Interviewer: The target is a bacterial ester cyclase: MESRRKRIVREFYEQVWDRQVVQLLPSMFHSEFTFRSSLNCTLVGYEEFSRYVQWLTSTLGDYATEIREVIEEGAQVCAKLRFEGEHRKVFFGHAPSNQRVWWDGVAIFTFDEDLVRDLWVLGDVYGLTRRMGGLSDAIEFTRSRGRSDKA

The starting nanobody, numbered sequentially along its chain, is: QVQLVESGGGLVQPGGSLRLSCAASGFTISNYAMGWYRQAPGKQRELVARFIWIGFEFYADSVKGRFTISGDNAKNTVYLQMNSLKPEDTAVYYCNALRGGSPTDIRLEQYWGQGTQVTVSS

Here is the predicted structure of the unmutated complex.
């Protein structure tokens, strides 16, 4: 019999990531939960995280998460994962290839009672970026969007 | 010694523009989630924009389309370009650097600047 916490983790990937049903976050996560991932991506709370989900799933089209294993110890659930999607926008400084990319990772969910307080994710960024053409020497931030008169 | 020093605030008329700068020392900005918060009198501090070097940017709904966060790694400096300013944008603006703590500690590591005043009045 799978625990409630493990079921929350599976539902999170299926609903929030694979289907972008971000409205479910309050039933799974504390309102000030922390998300910490590779390359110092740190976000707090539902709004930031929901925007991140939308951004990543638009950057990697037909985004999918595969759960390979789920392990629970105390207040923590660890998931072994594969992430994948079609590389449609700039990602890690690489121009879109329009090919599917993938990487493996581990996510650790720290629960406070029945809600996630913290999500820590370590992904195989080296493998991912090598398959995209190697690590960029620099990720140059030159966001110079002109005035946007339309949404 | 970690420091965040904001500059570029001032008095501006509605519809005007300002560019805020946040010069960081004691750490490398690409190792942190860099952001701008603001606090108007009598209000709670609110996140305005956040930048993460993988390419993700967050903007509060109230500033979307008017404000742009950017950074220059060579100068270790983060910017907030504020266009089409409104009286409601009047606030003290704070630069923030945010990083998750160690893998075993869920507390966030945060640094704050002292703030720069932006006043938008006719």
């Amino acid at each position: 019999m799978e625990s409630r916490r493990k079921r929350i983790v599976r539902e999170f990937y299926e609903q929030v990531w694979d289907r972008q049903v971000v409205q479910l976050l309050p039933s799974m996560f504390h309102s000030e939960f922390t998300f910490r991932s590779s390359l110092n991506c740190t976000l707090v709370g539902y709004e930031e995280f929901s925007r991140y989900v939308q951004w990543l799933t638009s950057t990697l089209g037909d985004y999918a998460t595969e759960i390979r294993e789920v392990i629970e110890e105390g207040a923590q659930v660890c998931a072994k994962l594969r992430f994948e999607g079609e590389h449609r926008k700039v990602f890690f400084g690489h121009a879109p290839s329009n090919q599917r990319v993938w990487w493996d990772g581990v996510a650790i969910f720290t629960f406070d009672e029945d809600l996630v307080r913290d999500l820590w994710v370590l992904g195989d960024v080296y493998g991912l970026t090598r398959r995209m053409g190697g690590l960029s020497d620099a990720i140059e931030f030159t966001r110079s969007r002109g005035r946007s008169d339309k949404a | 010694q970690v420091q965040l020093v904001e500059s570029g605030g001032g008095l501006v008329q509605p519809g005007g523009s300002l560019r805020l700068s946040c010069a960081a020392s004691g750490f490398t900005i690409s190792n942190y989630a860099m952001g701008w918060y603001r606090q108007a009198p009598g209000k709670q501090r609110e996140l305005v924009a956040r930048f993460i070097w993988i390419g993700f940017e967050f903007y509060a709904d109230s500033v979307k389309g008017r404000f742009t966060i950017s950074g220059d790694n060579a100068k270790n400096t983060v910017y907030l370009q504020m266009n089409s300013l409104k009286p409601e944008d009047t606030a003290v603006y704070y630069c923030n650097a945010l990083r998750g703590g160690s893998p075993t500690d869920i507390r966030l590591e945060q640094y704050w600047g002292q703030g720069t005043q932006v006043t938008v009045s006719s």

How does it sit?

Designer: Its CDR2 loop lies against the target helix spanning E47 to W55, while CDR3 reaches the target strands carrying R36, T42 and W120. All structures and binding outcomes here are computed predictions, not measurements.

Interviewer: The first round is F56V+R99G. Binder F56 rests on target L43, R51, Y52 and W55; binder R99 grazes target N40 and T42. Would this hurt the grip?

Designer: Yes, predicted binding weakens greatly, and no reliable pose emerges. Valine probably cannot cover the helix as the ring does, though the swaps are not separated here.

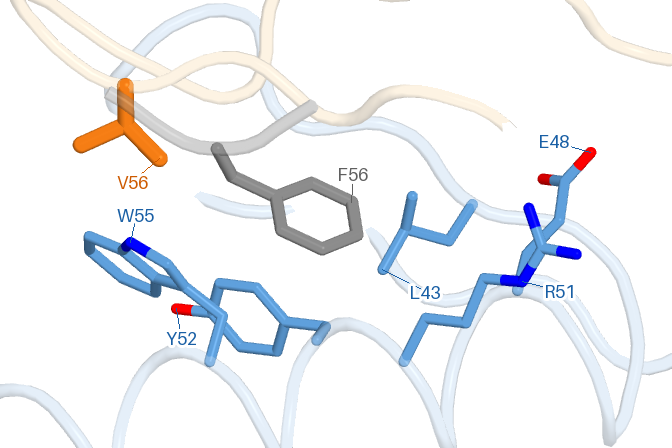
F56V beside target L43, R51, Y52 and W55, with the old side chain gray, the new orange and target residues blue. Each close-up shows one of several predicted models, with close polar atoms joined by dashes; the text goes by what most predictions agree on, which may be fewer bonds.

Interviewer: Next is A33S+I54V+R99G+G101M. Binder A33 and R99 skim target N40 and T42, I54 meets target L39, Y52, W55 and F92, and G101's backbone hydrogen-bonds to target R36. If built, would it beat the start?

Designer: Most likely, yes, and it becomes the working design. In a shifted pose, S33 hydrogen-bonds to target T42's backbone, V54 touches target W55, F91 and F92, and M101 spreads across target R36, S37, S38, W120 and L122. Methionine plausibly fills space glycine leaves empty, but credit belongs to the group.

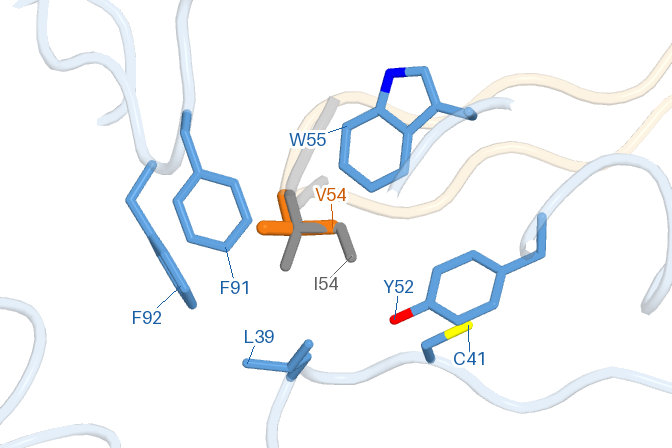
I54V near target L39, W55, F91 and F92.

Interviewer: Binder I52 sits on target C41 and L43, and G99 brushes target T42. Would I52Y+G99L be worth keeping?

Designer: No, predicted binding declines. Tyrosine keeps those neighbours, but leucine finds no lasting partner, the binder moves, and its S33 loses target T42. Either larger side chain could be displacing it.

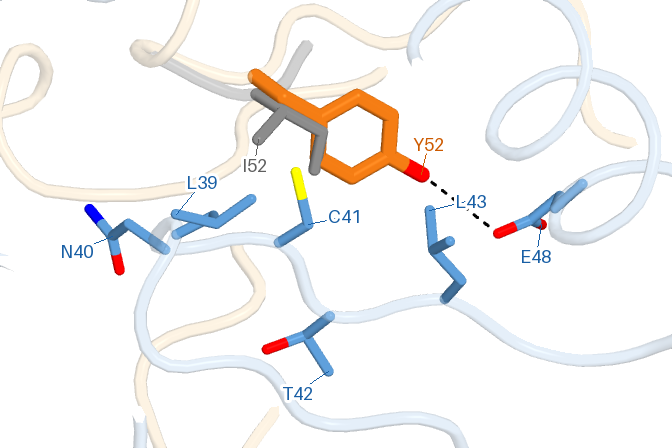
I52Y beside target C41, T42, L43 and E48.

Interviewer: Binder F58 lies along target E47, E48 and R51. Does F58D weaken or strengthen the association?

Designer: It weakens it sharply in the prediction, leaving no dependable pose. Aspartate removes the ring's packing surface and probably repels the target's glutamates.

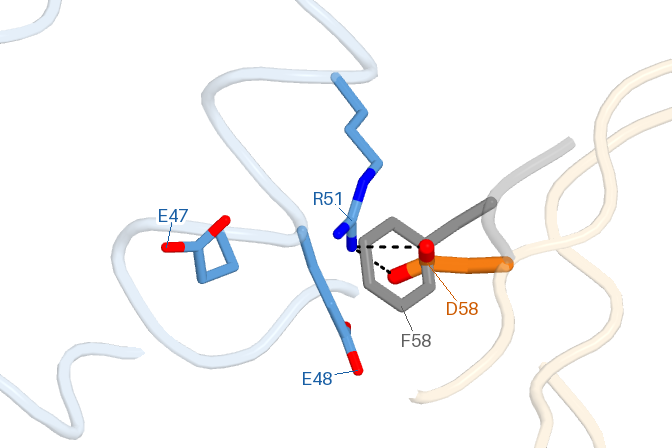
F58D beside target E47, E48 and R51.

Interviewer: Besides F58 on the helix, binder G100's backbone bonds to target R36, M101 covers the strands, and S102 grazes target W120. How would F58A+G100S+M101L+S102D fare against the working design?

Designer: Likely far worse. A58 retains only target R51, and the swapped CDR3 residues hold no steady contact. Packing seems to suffer on both helix and strands.

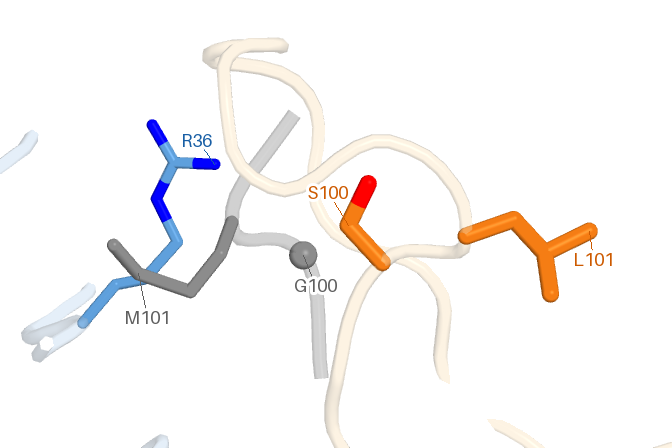
M101L and G100S near target R36, with the old binder laid onto the new pose.

Interviewer: Binder S33, in CDR1, bonds to target T42, and V54 meets target W55, F91 and F92. Would S33R+V54I hurt the grip?

Designer: Yes, binding is expected to weaken. R33 gains a salt bridge to target E48, but the pose changes and I54 merely skims target L39. The charge pair apparently cannot repay the lost bond and packing.

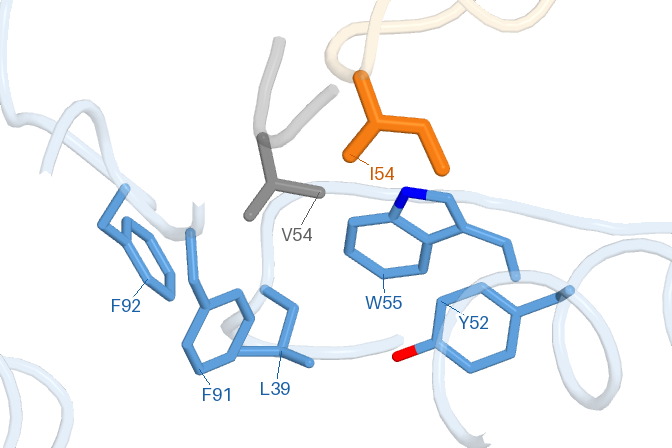
V54I near target L39, W55, F91 and F92.

Interviewer: S33T+Y59K replaces that same serine and binder Y59, whose backbone bonds to target R51. If built, would it beat the working design?

Designer: Probably not; it would fall far short. T33 bonds to the backbone of target N40 and T42. K59 keeps its backbone bond but sits near target R145, where repulsion may contribute. CDR3 also loses contacts with target W120 as the binder shifts.

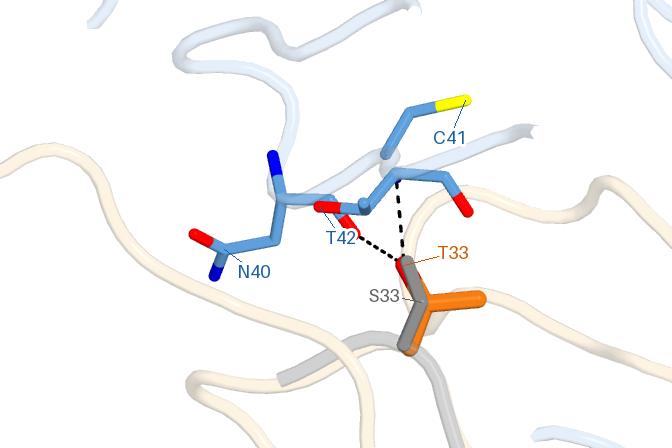
S33T beside target N40, C41 and T42.

Interviewer: Binder S30, in CDR1, bonds through its backbone to target N40. Would S30I be worth adopting?

Designer: Not especially; predicted binding barely changes, so serine stays. I30 only brushes target N40, suggesting that this bond matters little alone.

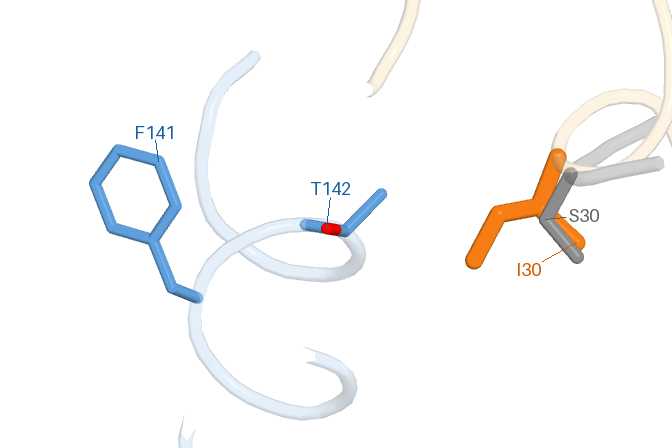
S30I with target F141 and T142.

Interviewer: Binder L98, in CDR3, leans on target T42. Does L98F weaken or strengthen the association?

Designer: It is predicted to weaken it. The ring also reaches target V44, but binder G100 loses its bond to target R36. The bulk may push the loop out of position.

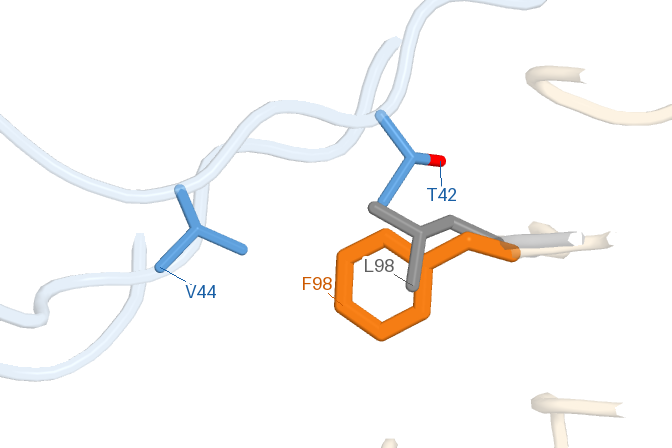
L98F beside target T42 and V44.

Interviewer: Binder F56 covers target L43, R51, Y52 and W55, and F58 covers target E47, E48 and R51. How would F56L+F58W fare?

Designer: Likely far worse than the working design, with no trustworthy pose. Both replacements are hydrophobic, so shape probably matters at one or both sites.

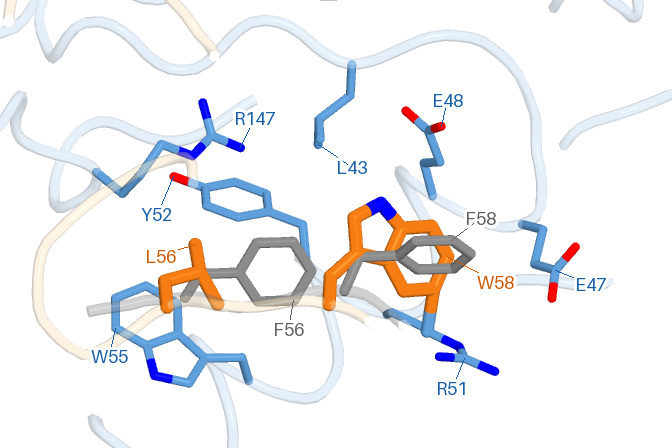
F56L and F58W near target L43, E47, E48, R51, Y52 and W55.

Interviewer: Back to binder I52, on target C41 and L43. Would I52Y alone hurt the grip?

Designer: No, predicted binding improves, and the swap joins the working design. Binder Y52 keeps those contacts, adds target T42 and hydrogen-bonds to target E48. A ring with a polar tip seems suited to this hydrophobic patch beside an acid. That points to G99L as the liability in the earlier pairing.

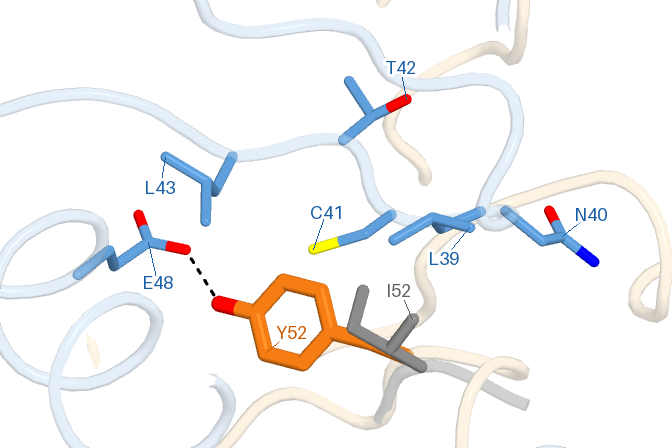
I52Y among target C41, T42, L43 and E48.

Interviewer: Now F56W+Y59D+S102T+L108N. Binder F56 and Y59 hold the helix, S102 grazes target R36 and W120, and L108 rests on target T34 and R36. If built, would it beat the working design?

Designer: Probably not; it would trail badly. W56 adds target C41 and D59 forms a salt bridge with target R51, yet the pose moves and T102 and N108 lack steady partners. Crowding by tryptophan or lost leucine packing could be responsible.

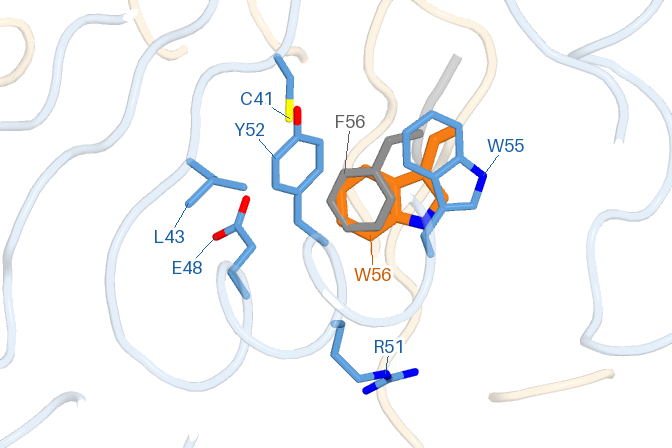
F56W near target C41, R51, Y52 and W55, with the old binder laid onto the new pose.

Interviewer: Binder E57, in CDR2, has no stable contact; I106, in CDR3, touches target T110 and bonds through its backbone to target R36. Would E57A+I106T be worth keeping?

Designer: Yes, modelled binding improves, so both carry forward. Neither new residue steadily touches the target, so their contacts do not explain it. Elsewhere, binder V54 gains a backbone bond with target N40 while losing target F92, so the benefit may be indirect.

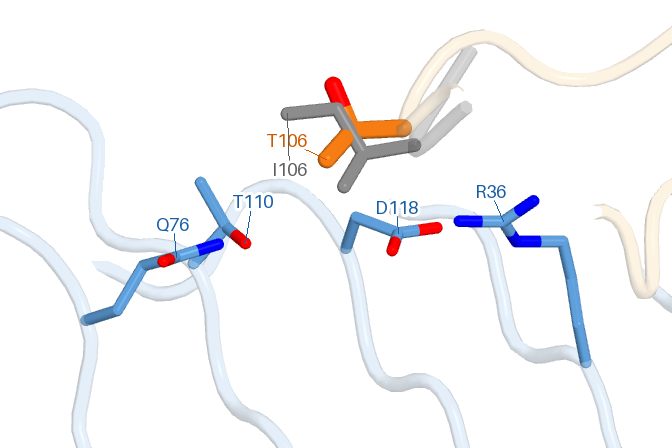
I106T near target R36, T110 and D118.

Interviewer: Binder L98 now covers target T42, L43 and V44, M101 spans the patch around target W120, and S102 and D105 skim target R36. Does L98A+M101L+S102Q+D105N weaken or strengthen the association?

Designer: It weakens it greatly in the prediction, and no convincing pose remains. Alanine may be too small, and branched leucine may fit less well than flexible methionine, but neither is isolated.

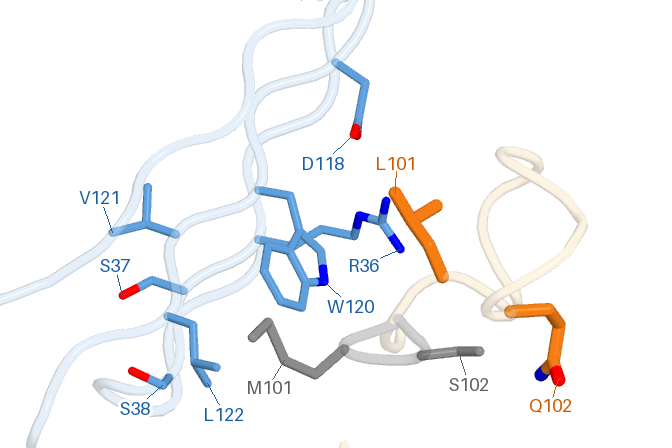
M101L and S102Q near target R36, W120 and L122, with the variant laid onto the earlier design's pose.

Interviewer: Binder G99 only brushes target T42. Were the binder to carry G99I, how would it fare?

Designer: Likely worse than the working design. I99 finds no steady partner, and binder S30 and W53 lose their bonds to target N40 as the pose shifts. Glycine's smallness or flexibility probably helps the loops settle.

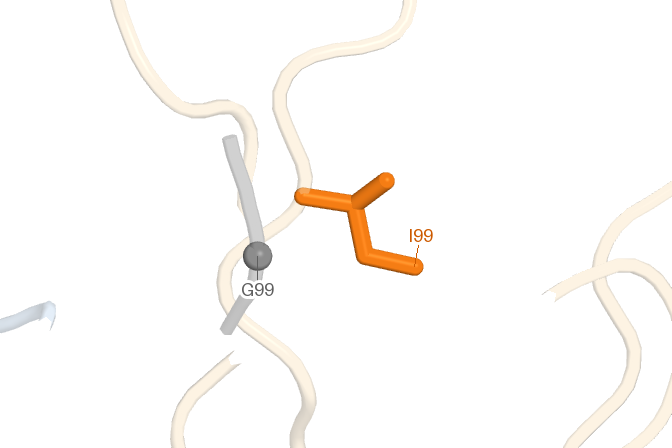
G99I, with no target residue close enough to be drawn.

Interviewer: S33A+V54I+G99R+M101G restores starting residues. Binder S33 bonds to target T42, V54 holds target L39, N40, C41 and W55, G99 grazes target T42, and M101 covers the strands. Would this hurt the grip?

Designer: Yes, predicted binding drops steeply. A33 and I54 lack their predecessors' hydrogen bonds, R99 adds no real contact, and G101 scarcely reaches target R36. This supports the second round's swaps as a set.

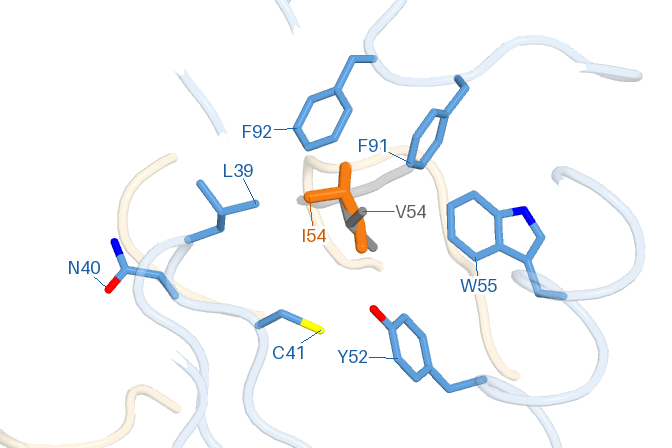
V54I near target L39, N40, C41, W55 and F92.

Interviewer: Which design comes out best overall?

Designer: The one carrying A33S+I52Y+I54V+E57A+R99G+G101M+I106T, predicted to bind far better than the start, with a confidently modelled interface: QVQLVESGGGLVQPGGSLRLSCAASGFTISNYSMGWYRQAPGKQRELVARFYWVGFAFYADSVKGRFTISGDNAKNTVYLQMNSLKPEDTAVYYCNALGGMSPTDTRLEQYWGQGTQVTVSS

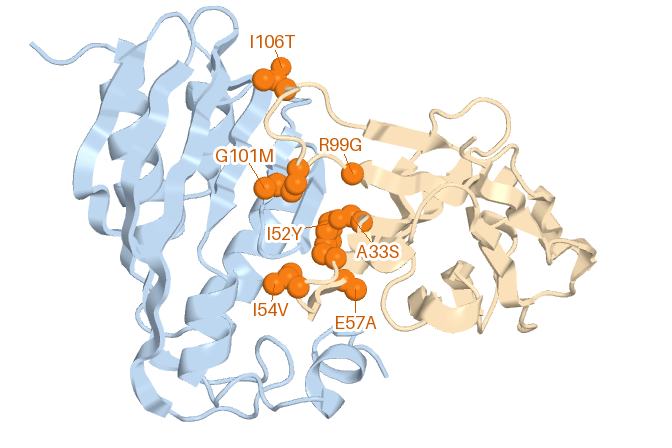
The final complex, with the target pale blue, the binder pale orange and side chains that differ from the start as orange spheres.

Interviewer: What does this target want from a binder?

Designer: The predictions favor phenylalanines at binder positions 56 and 58 against the helix, and tyrosine at 52 reaching target E48, the only gain shown by a lone swap. Near target N40 and T42, they favor compact binder residues that hydrogen-bond to its backbone, S33 and V54. In CDR3 they favor leucine at 98, glycine at 99 and a long, flexible methionine at 101 over target W120, although the evidence for 33, 54, 56 and 101 comes from grouped swaps. They disfavor aspartate at 58, extra bulk at 98 or 99, and new salt bridges that come at the cost of existing packing.